Q: The surface this minibinder covers is a patch of helix, strand and loop on the RQC P-site tRNA stabilizing factor from Bacillota.

The target reads: MRVDKFLKVSRLIKRRTLAKEICDSGRVEVNGRVAKAGTEVNVGDTLVIRFGQRILTVRIDQIVEQIRKENVLELYTVLQDEKRRSSREDSDEEDEDDLDD

The starting binder reads: QNFYSLKDAADFLEDNYKKYDKEYILKEIIMTVKLFVDAQIEEPEEYDKEIKNIKNLDNLKIFLKKIAKITGEDPKIYENAVNLAIQ

The two are predicted to dock like this:
Amino acid sequence: MRVDKFLKVSRLIKRRTLAKEICDSGRVEVNGRVAKAGTEVNVGDTLVIRFGQRILTVRIDQIVEQIRKENVLELYTVLQDEKRRSSREDSDEEDEDDLDD
Amino acid sequence: QNFYSLKDAADFLEDNYKKYDKEYILKEIIMTVKLFVDAQIEEPEEYDKEIKNIKNLDNLKIFLKKIAKITGEDPKIYENAVNLAIQ
Repeated sequence: MRVDKFLKVSRLIKRRTLAKEICDSGRVEVNGRVAKAGTEVNVGDTLVIRFGQRILTVRIDQIVEQIRKENVLELYTVLQDEKRRSSREDSDEEDEDDLDD
Repeated sequence: QNFYSLKDAADFLEDNYKKYDKEYILKEIIMTVKLFVDAQIEEPEEYDKEIKNIKNLDNLKIFLKKIAKITGEDPKIYENAVNLAIQ
């Protein structure tokens, strides 16, 4: 399956045209290699999606042509979700307000 | 599942406006704005032309205020970050 289609089917990105733009701007890697919108993906592949300072890493668990919205989390496992808060030390100590996690 | 937040764009701008040039910062924020509009706005394609015309941080500020009114979010989070970066 094309990676831009997978992004749409998984609802990681709603519009396929935007999924294509994200890929073709070099913000998506498949197995550590920068992908194009037409790059093929398979079960077990790792996707890295970068937008701004947020980097989402997923492993593809299933490839299907269509899926119900409530079942999209069956298609991938989130391996890492890096939410850049600040550069590093001082203000990024959210120990007070972060409920446990 | 919403991975796209205008607060993330504001935080990025606030943390990085000294570190990177304004063109790079604007490009990264515009992508976040595109993703947010796609996810949160009923007819996101109606905003494609306006987003394409965002050429500087002042244009971005005006657009973010408009989107905040549509989604019901507080624009002050975005305004403060943009004003800091414009100086």

What does that patch offer?

A: Nonpolar side chains, including the target's Leu12, Ile13, Leu18, Ile22 and Phe51, amid basic ones such as Lys14, Arg15, Arg27 and Arg54. Every structure and outcome here is computed, and none is measured.

Q: The binder's Lys34, in helix 2, lies against the target's Leu18 and forms a salt bridge with Glu21. Should I worry about glutamine in place of Lys34?

A: Yes, binding is predicted to worsen. Glutamine still meets Leu18 but cannot pair charges with Glu21, the likely cost. The starting design remains the reference, the best so far, on which each mutant is built.

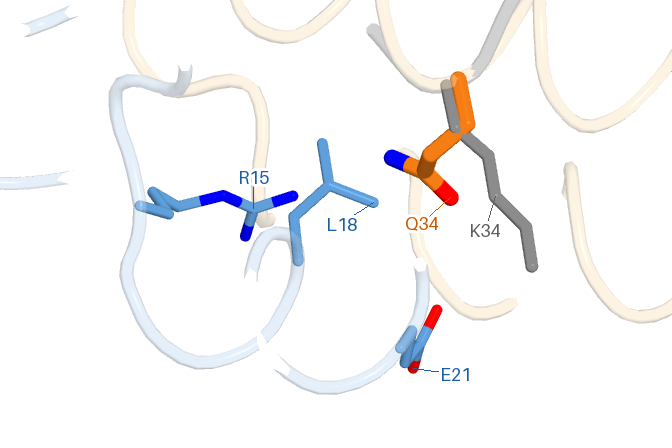
Glutamine in place of Lys34 near the target's Arg15, Leu18 and Glu21, with the old side chain gray, the new orange and target residues blue. Here and below, any dashes link polar atoms that lie close in one sampled model; some don't hold up in repeat predictions, and the text doesn't count them.

Q: The binder's Lys27, in helix 2, just brushes the target's Arg27. Weaker or stronger with arginine in place of Lys27?

A: Much stronger in the prediction, and this mutant becomes the reference. The arginine also only grazes the target, so any benefit is probably indirect: the binder's Phe3 now reaches the target's Val78, and its Asn16 hydrogen-bonds to the target's Gln53.

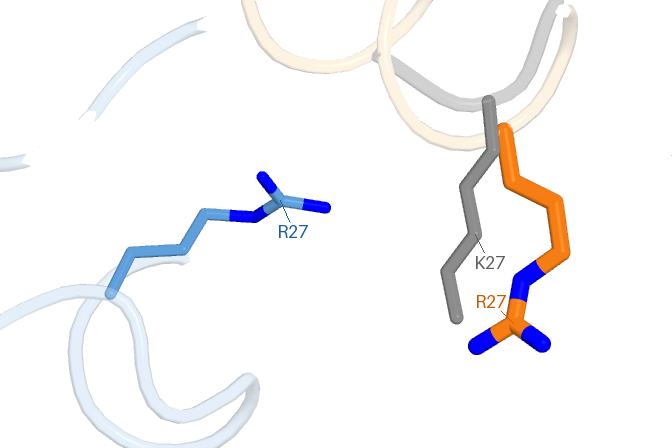
Arginine in place of the binder's Lys27, beside the target's Arg27.

Q: Is it beneficial to put glutamate in place of Lys7, lysine in place of Arg27, leucine in place of Ile77 and aspartate in place of Asn83? Of these helical binder residues, only Arg27 even grazes the target.

A: No, it is predicted to be detrimental. Contacts hardly change. Undoing the earlier arginine swap may contribute, but the effects cannot be separated.

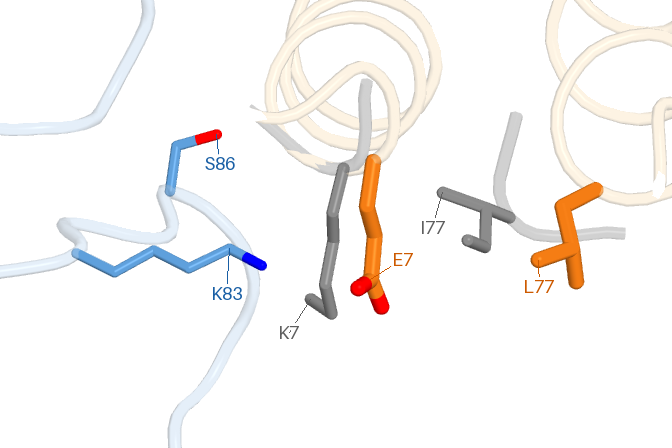
Glutamate in place of Lys7 and leucine in place of Ile77, with the target's Lys83 and Ser86.

Q: The binder's Asp38, in helix 2, hydrogen-bonds to the backbone of the target's Lys14 and Arg15, bridges to Arg15's charge and touches Leu18. Might serine in place of Asp38 wreck binding?

A: Yes, predicted binding falls sharply. Serine merely rests against Arg15, apparently too short and lacking the charge to hold this loop.

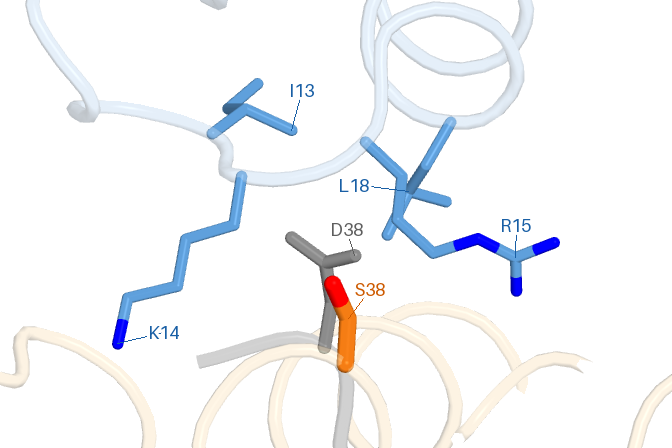
Serine in place of Asp38, with the target's Ile13, Lys14, Arg15 and Leu18.

Q: In the binder's helix 1, Phe12 covers the target's Gly52 and Gln53, Asp15 hydrogen-bonds to Gln53 and Ser86, and Glu14 has no lasting partner. Weaker or stronger with leucine in place of Phe12, asparagine in place of Glu14, leucine in place of Asp15 and tyrosine in place of the grazing Arg27?

A: Far weaker, as modelled. The leucines keep some contact, but the hydrogen bonds from binder positions 15 and 16 vanish. That may matter, though no single swap can be blamed.

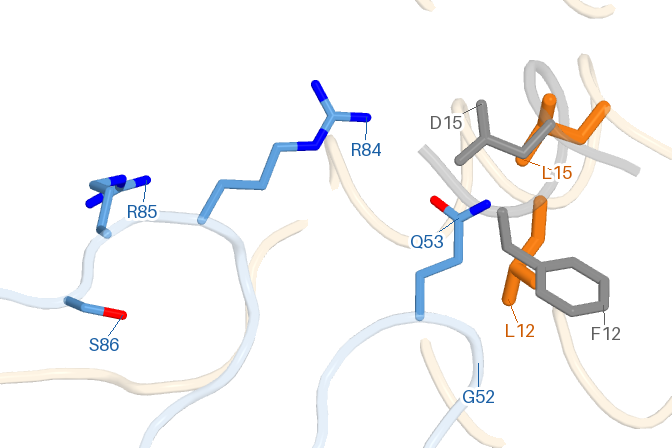
Leucines in place of Asp15 and Phe12, near the target's Gly52, Gln53 and Ser86.

Q: The binder's Gln40, in helix 2, has no lasting hold on the target. Does histidine in place of Gln40 help?

A: No, it is expected to hurt badly. Histidine finds no partner either, while the binder's Phe3 trades the target's Val78 for Phe51 and its Asn16 releases Gln53. Local contacts do not explain this.

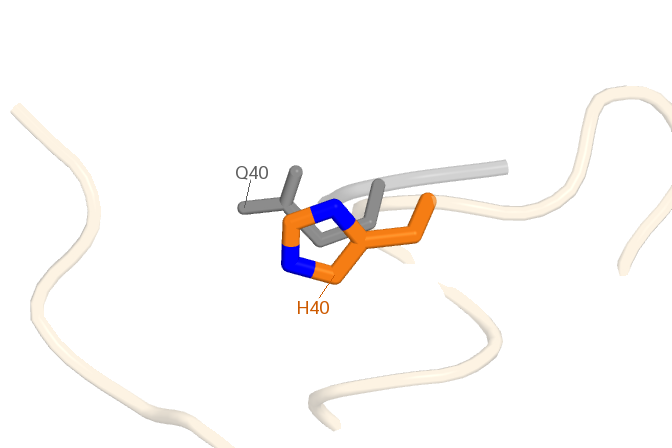
Histidine in place of Gln40, with no target residue close enough to draw.

Q: The binder's Tyr4, in the opening loop, sits against the target's Leu12 and Phe51 and hydrogen-bonds to Leu12's backbone. Is phenylalanine in place of Tyr4 cause for concern?

A: Yes, predicted binding is much worse. The ring keeps Phe51 but loses Leu12, suggesting that the hydroxyl's hydrogen bond matters in this reference.

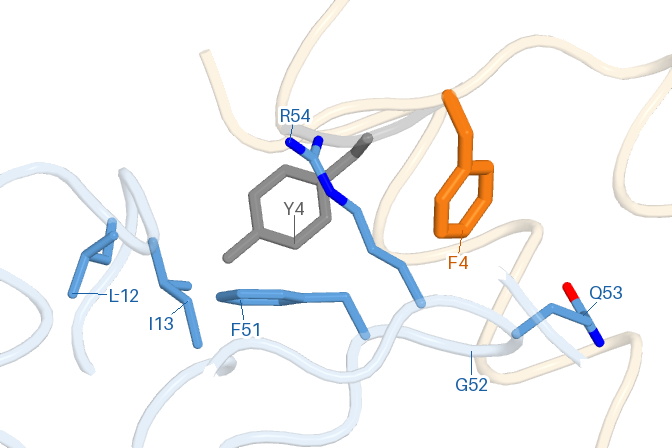
Phenylalanine in place of Tyr4, with the target's Leu12, Ile13, Phe51 and Arg54.

Q: The binder's Phe3 nestles among the target's Leu12, Leu56, Tyr76 and Val78. Its Phe12 covers Gly52 and Gln53, its Glu28 pairs with Arg27, and its Glu42 grazes Lys14. Weaker or stronger with glutamine in place of Phe3, glutamate in place of Phe12, alanine in place of Glu28 and valine in place of Glu42?

A: Far weaker by prediction, with no reliable placement on the target. Losing aromatic packing and a salt bridge together is a plausible cause.

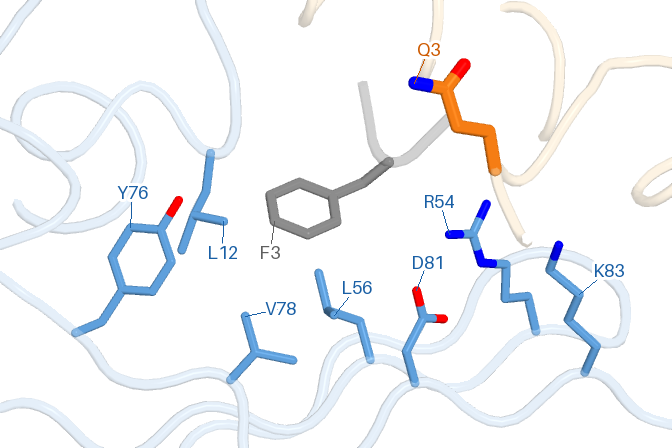
Glutamine in place of Phe3, laid onto the reference pose, with the target's Leu12, Leu56, Tyr76 and Val78.

Q: On the binder's first two helices, Asp11 skims the target's Gln53, Asp15 bonds to Gln53 and Ser86, Thr32 skims Phe51 and Gly52, and Asp48 pairs with Arg15. Is there any gain from asparagine in place of Asp11, glutamate in place of Asp15, and tyrosines in place of Thr32 and Asp48?

A: No, a large loss is predicted. The binder's Tyr32 adds hydrogen bonds to the target's backbone from Phe51 to Gln53, and its Glu45 pairs with Arg15. But binder positions 38 and 48 lose their salt bridges to Arg15, perhaps outweighing the gains.

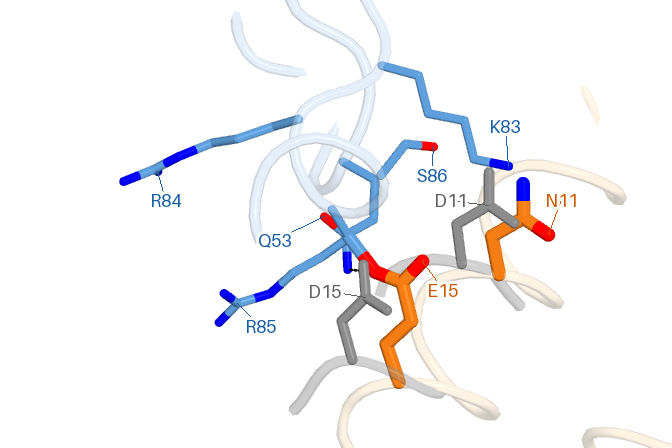
Glutamate in place of Asp15 and asparagine in place of Asp11, near the target's Gln53, Lys83 and Ser86.

Q: The binder's Asp21 sits in a loop without any regular target contact. Should serine in place of Asp21 worry me?

A: Yes, computed binding drops steeply. Serine also stays clear of the target, yet the binder's Phe3, Phe12 and Asn16 each lose contact with a partner. The aspartate may help set the angle between helices.

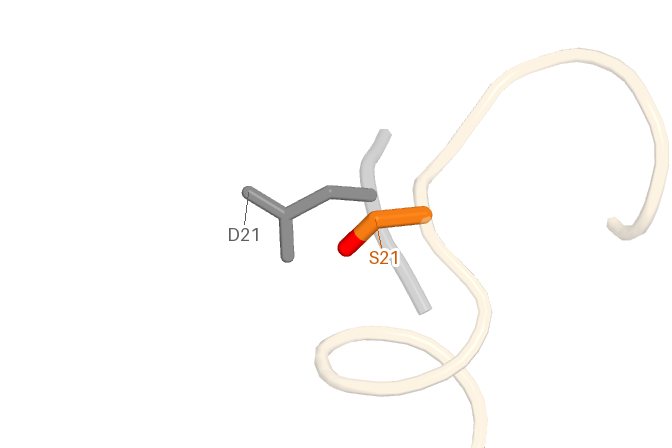
Serine in place of Asp21, with no target residue within drawing range.

Q: The binder's Tyr4 holds the target's Leu12 and Phe51, and its Pro44, in helix 2, touches Arg15. Its Lys65 and Ile70, in helix 3, lack lasting partners. Weaker or stronger with phenylalanine in place of Tyr4, leucine in place of Pro44, isoleucine in place of Lys65 and alanine in place of Ile70?

A: Stronger, the prediction says, so this is the new reference. Among the new residues only Phe4 keeps a contact, with the target's Phe51. The binder's Asp11 gains a salt bridge to Lys83, its Ile41 meets Arg15, and its Ala39 takes over backbone bonding to Lys14. Since phenylalanine alone hurt, the other swaps presumably compensate, though which is unknown.

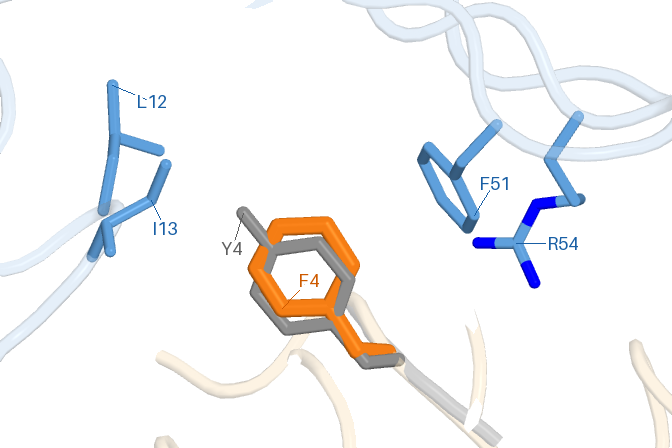
Phenylalanine in place of Tyr4, among the target's Leu12, Ile13, Phe51 and Arg54.

Q: The binder's Glu28, in helix 2, forms a salt bridge with the target's Arg27. Can leucine in place of Glu28 be considered beneficial?

A: No, it is strongly detrimental in the model, which finds no dependable pose. A nonpolar side chain cannot balance the arginine's charge, so that pairing looks important.

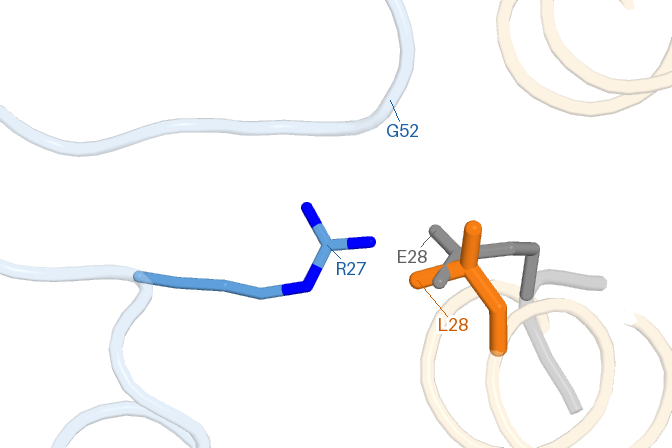
Leucine in place of Glu28, with the target's Arg27 and Gly52.

Q: The binder's Glu73 is a loop residue with no persistent target contact. Could glutamine in place of Glu73 spoil things?

A: No, it seems to leave predicted binding alone, and the reference stands. Glutamine makes no contact either, so this charge appears dispensable.

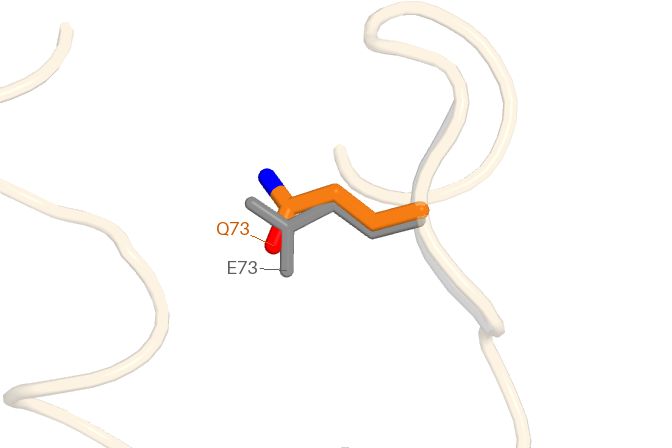
Glutamine in place of Glu73, with no target residue near enough to show.

Q: The binder's Ile41, in helix 2, leans on the target's Arg15. Weaker or stronger with phenylalanine in place of Ile41?

A: Weaker, as computed. The ring does not take over that packing, which passes to the binder's Leu44, and backbone bonding to the target's Lys14 moves from Ala39 to positions 38 and 41. The extra bulk may unsettle the fit.

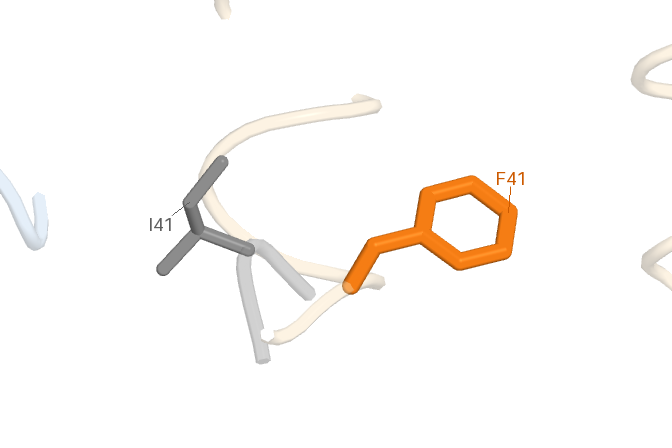
Phenylalanine in place of Ile41, with the old binder laid onto the new pose and no target residue drawn.

Q: The binder's Asp15 now engages the target's Gln53 and Arg85, its Glu28 and Glu42 pair with Arg27 and Lys14, and its own Arg27 only grazes. Would it help to have asparagine in place of Asp15, glutamate in place of Arg27, leucine in place of Glu28 and aspartate in place of Glu42?

A: No, predicted binding is far worse, with no trustworthy pose. Leucine at position 28 did that alone, so the other swaps cannot be judged.

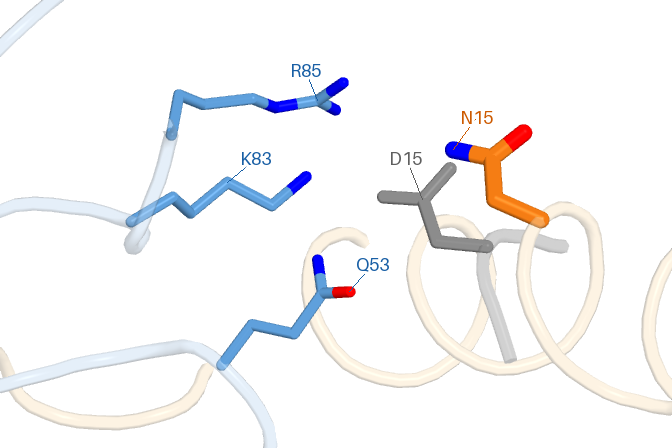
Asparagine in place of Asp15, laid onto the reference pose, with the target's Gln53, Lys83 and Arg85.

Q: The binder's Phe4 touches the target's Phe51, its Asp8 pairs with Arg54, and its Phe12 and Asn16 meet Gln53. Should I fear valine in place of Phe4, asparagine in place of Asp8, glutamine in place of Phe12 and phenylalanine in place of Asn16?

A: Yes, binding is expected to suffer greatly. The binder shifts, none of the replacements holds the target, and its Phe3 leaves Leu12 and Val78. The original residues probably secure this side together.

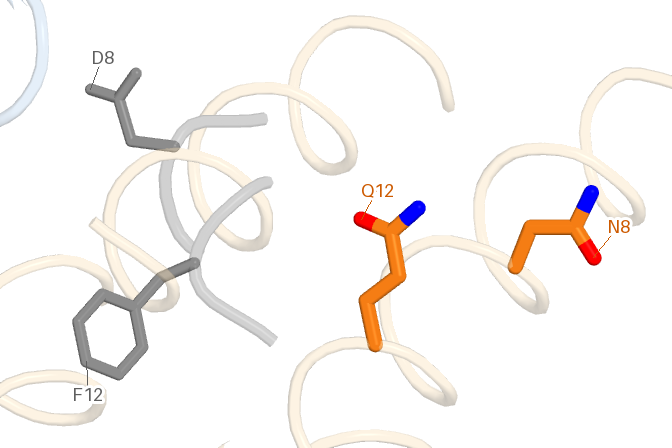
Glutamine in place of Phe12 and asparagine in place of Asp8, with the old binder laid onto the new pose and no target residue drawn.

Q: The binder's Asp38 still grips the backbone of the target's Lys14 and Arg15, along with Arg15's charge. Weaker or stronger with asparagine in place of Asp38?

A: Much weaker in the prediction. Asparagine keeps the packing and the bond to Lys14 but loses both polar links to Arg15. As it matches aspartate in size and serine also fares poorly, the carboxylate seems to be what counts.

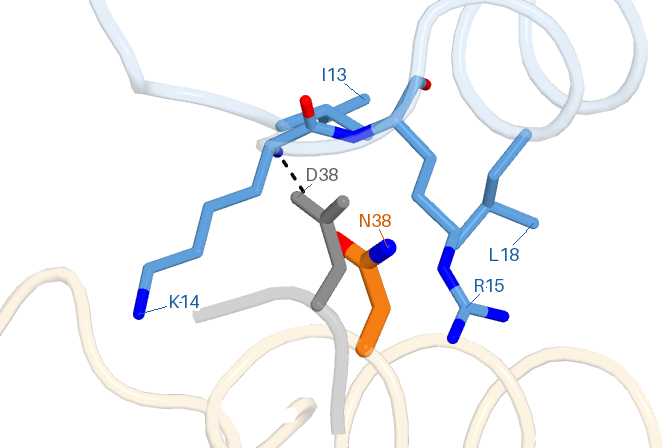
Asparagine in place of Asp38, with the target's Ile13, Lys14, Arg15 and Leu18.

Q: Which design is best overall?

A: The current reference, with a confidently modelled interface and far better predicted binding than the start. It carries Phe4, Arg27, Leu44, Ile65 and Ala70.

Its sequence is: QNFFSLKDAADFLEDNYKKYDKEYILREIIMTVKLFVDAQIEELEEYDKEIKNIKNLDNLKIFLIKIAKATGEDPKIYENAVNLAIQ

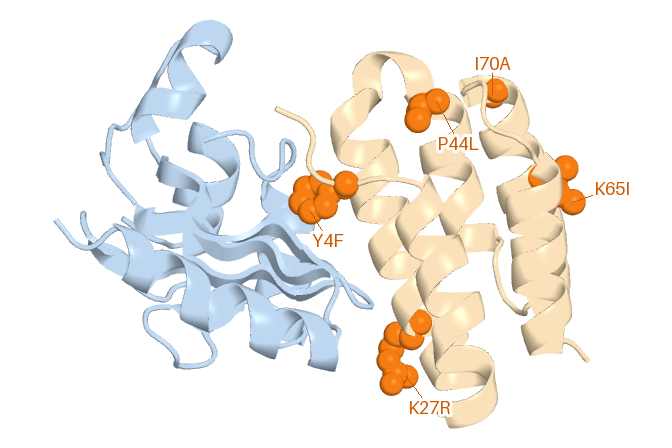
The whole final complex, with the target pale blue, the binder pale orange and side chains that differ from the start as orange spheres.

Q: What does this target want from a binder?

A: The predictions favor acidic side chains facing its basic ones. The clearest cases are the binder's Asp38 at the Lys14–Arg15 loop and Glu28 opposite the target's Arg27. Binder Asp8, Asp11, Asp15, Glu42 and Asp48 also form salt bridges, though none is tested alone, while Lys34 supplies a positive partner for the target's Glu21.

The favored design also has aromatic rings at binder positions 3, 4 and 12, nonpolar Met31 and Leu35 over the target's Ile22, and Asn16 bonding to Gln53. Arginine beats lysine at binder position 27 despite scant contact.

The predictions argue against neutralizing binder positions 28, 34 or 38, putting a bulky ring at 41, or removing Tyr4's hydroxyl in isolation. They also favor keeping the binder's Asp21 and Gln40, where swaps are costly even without direct target contact.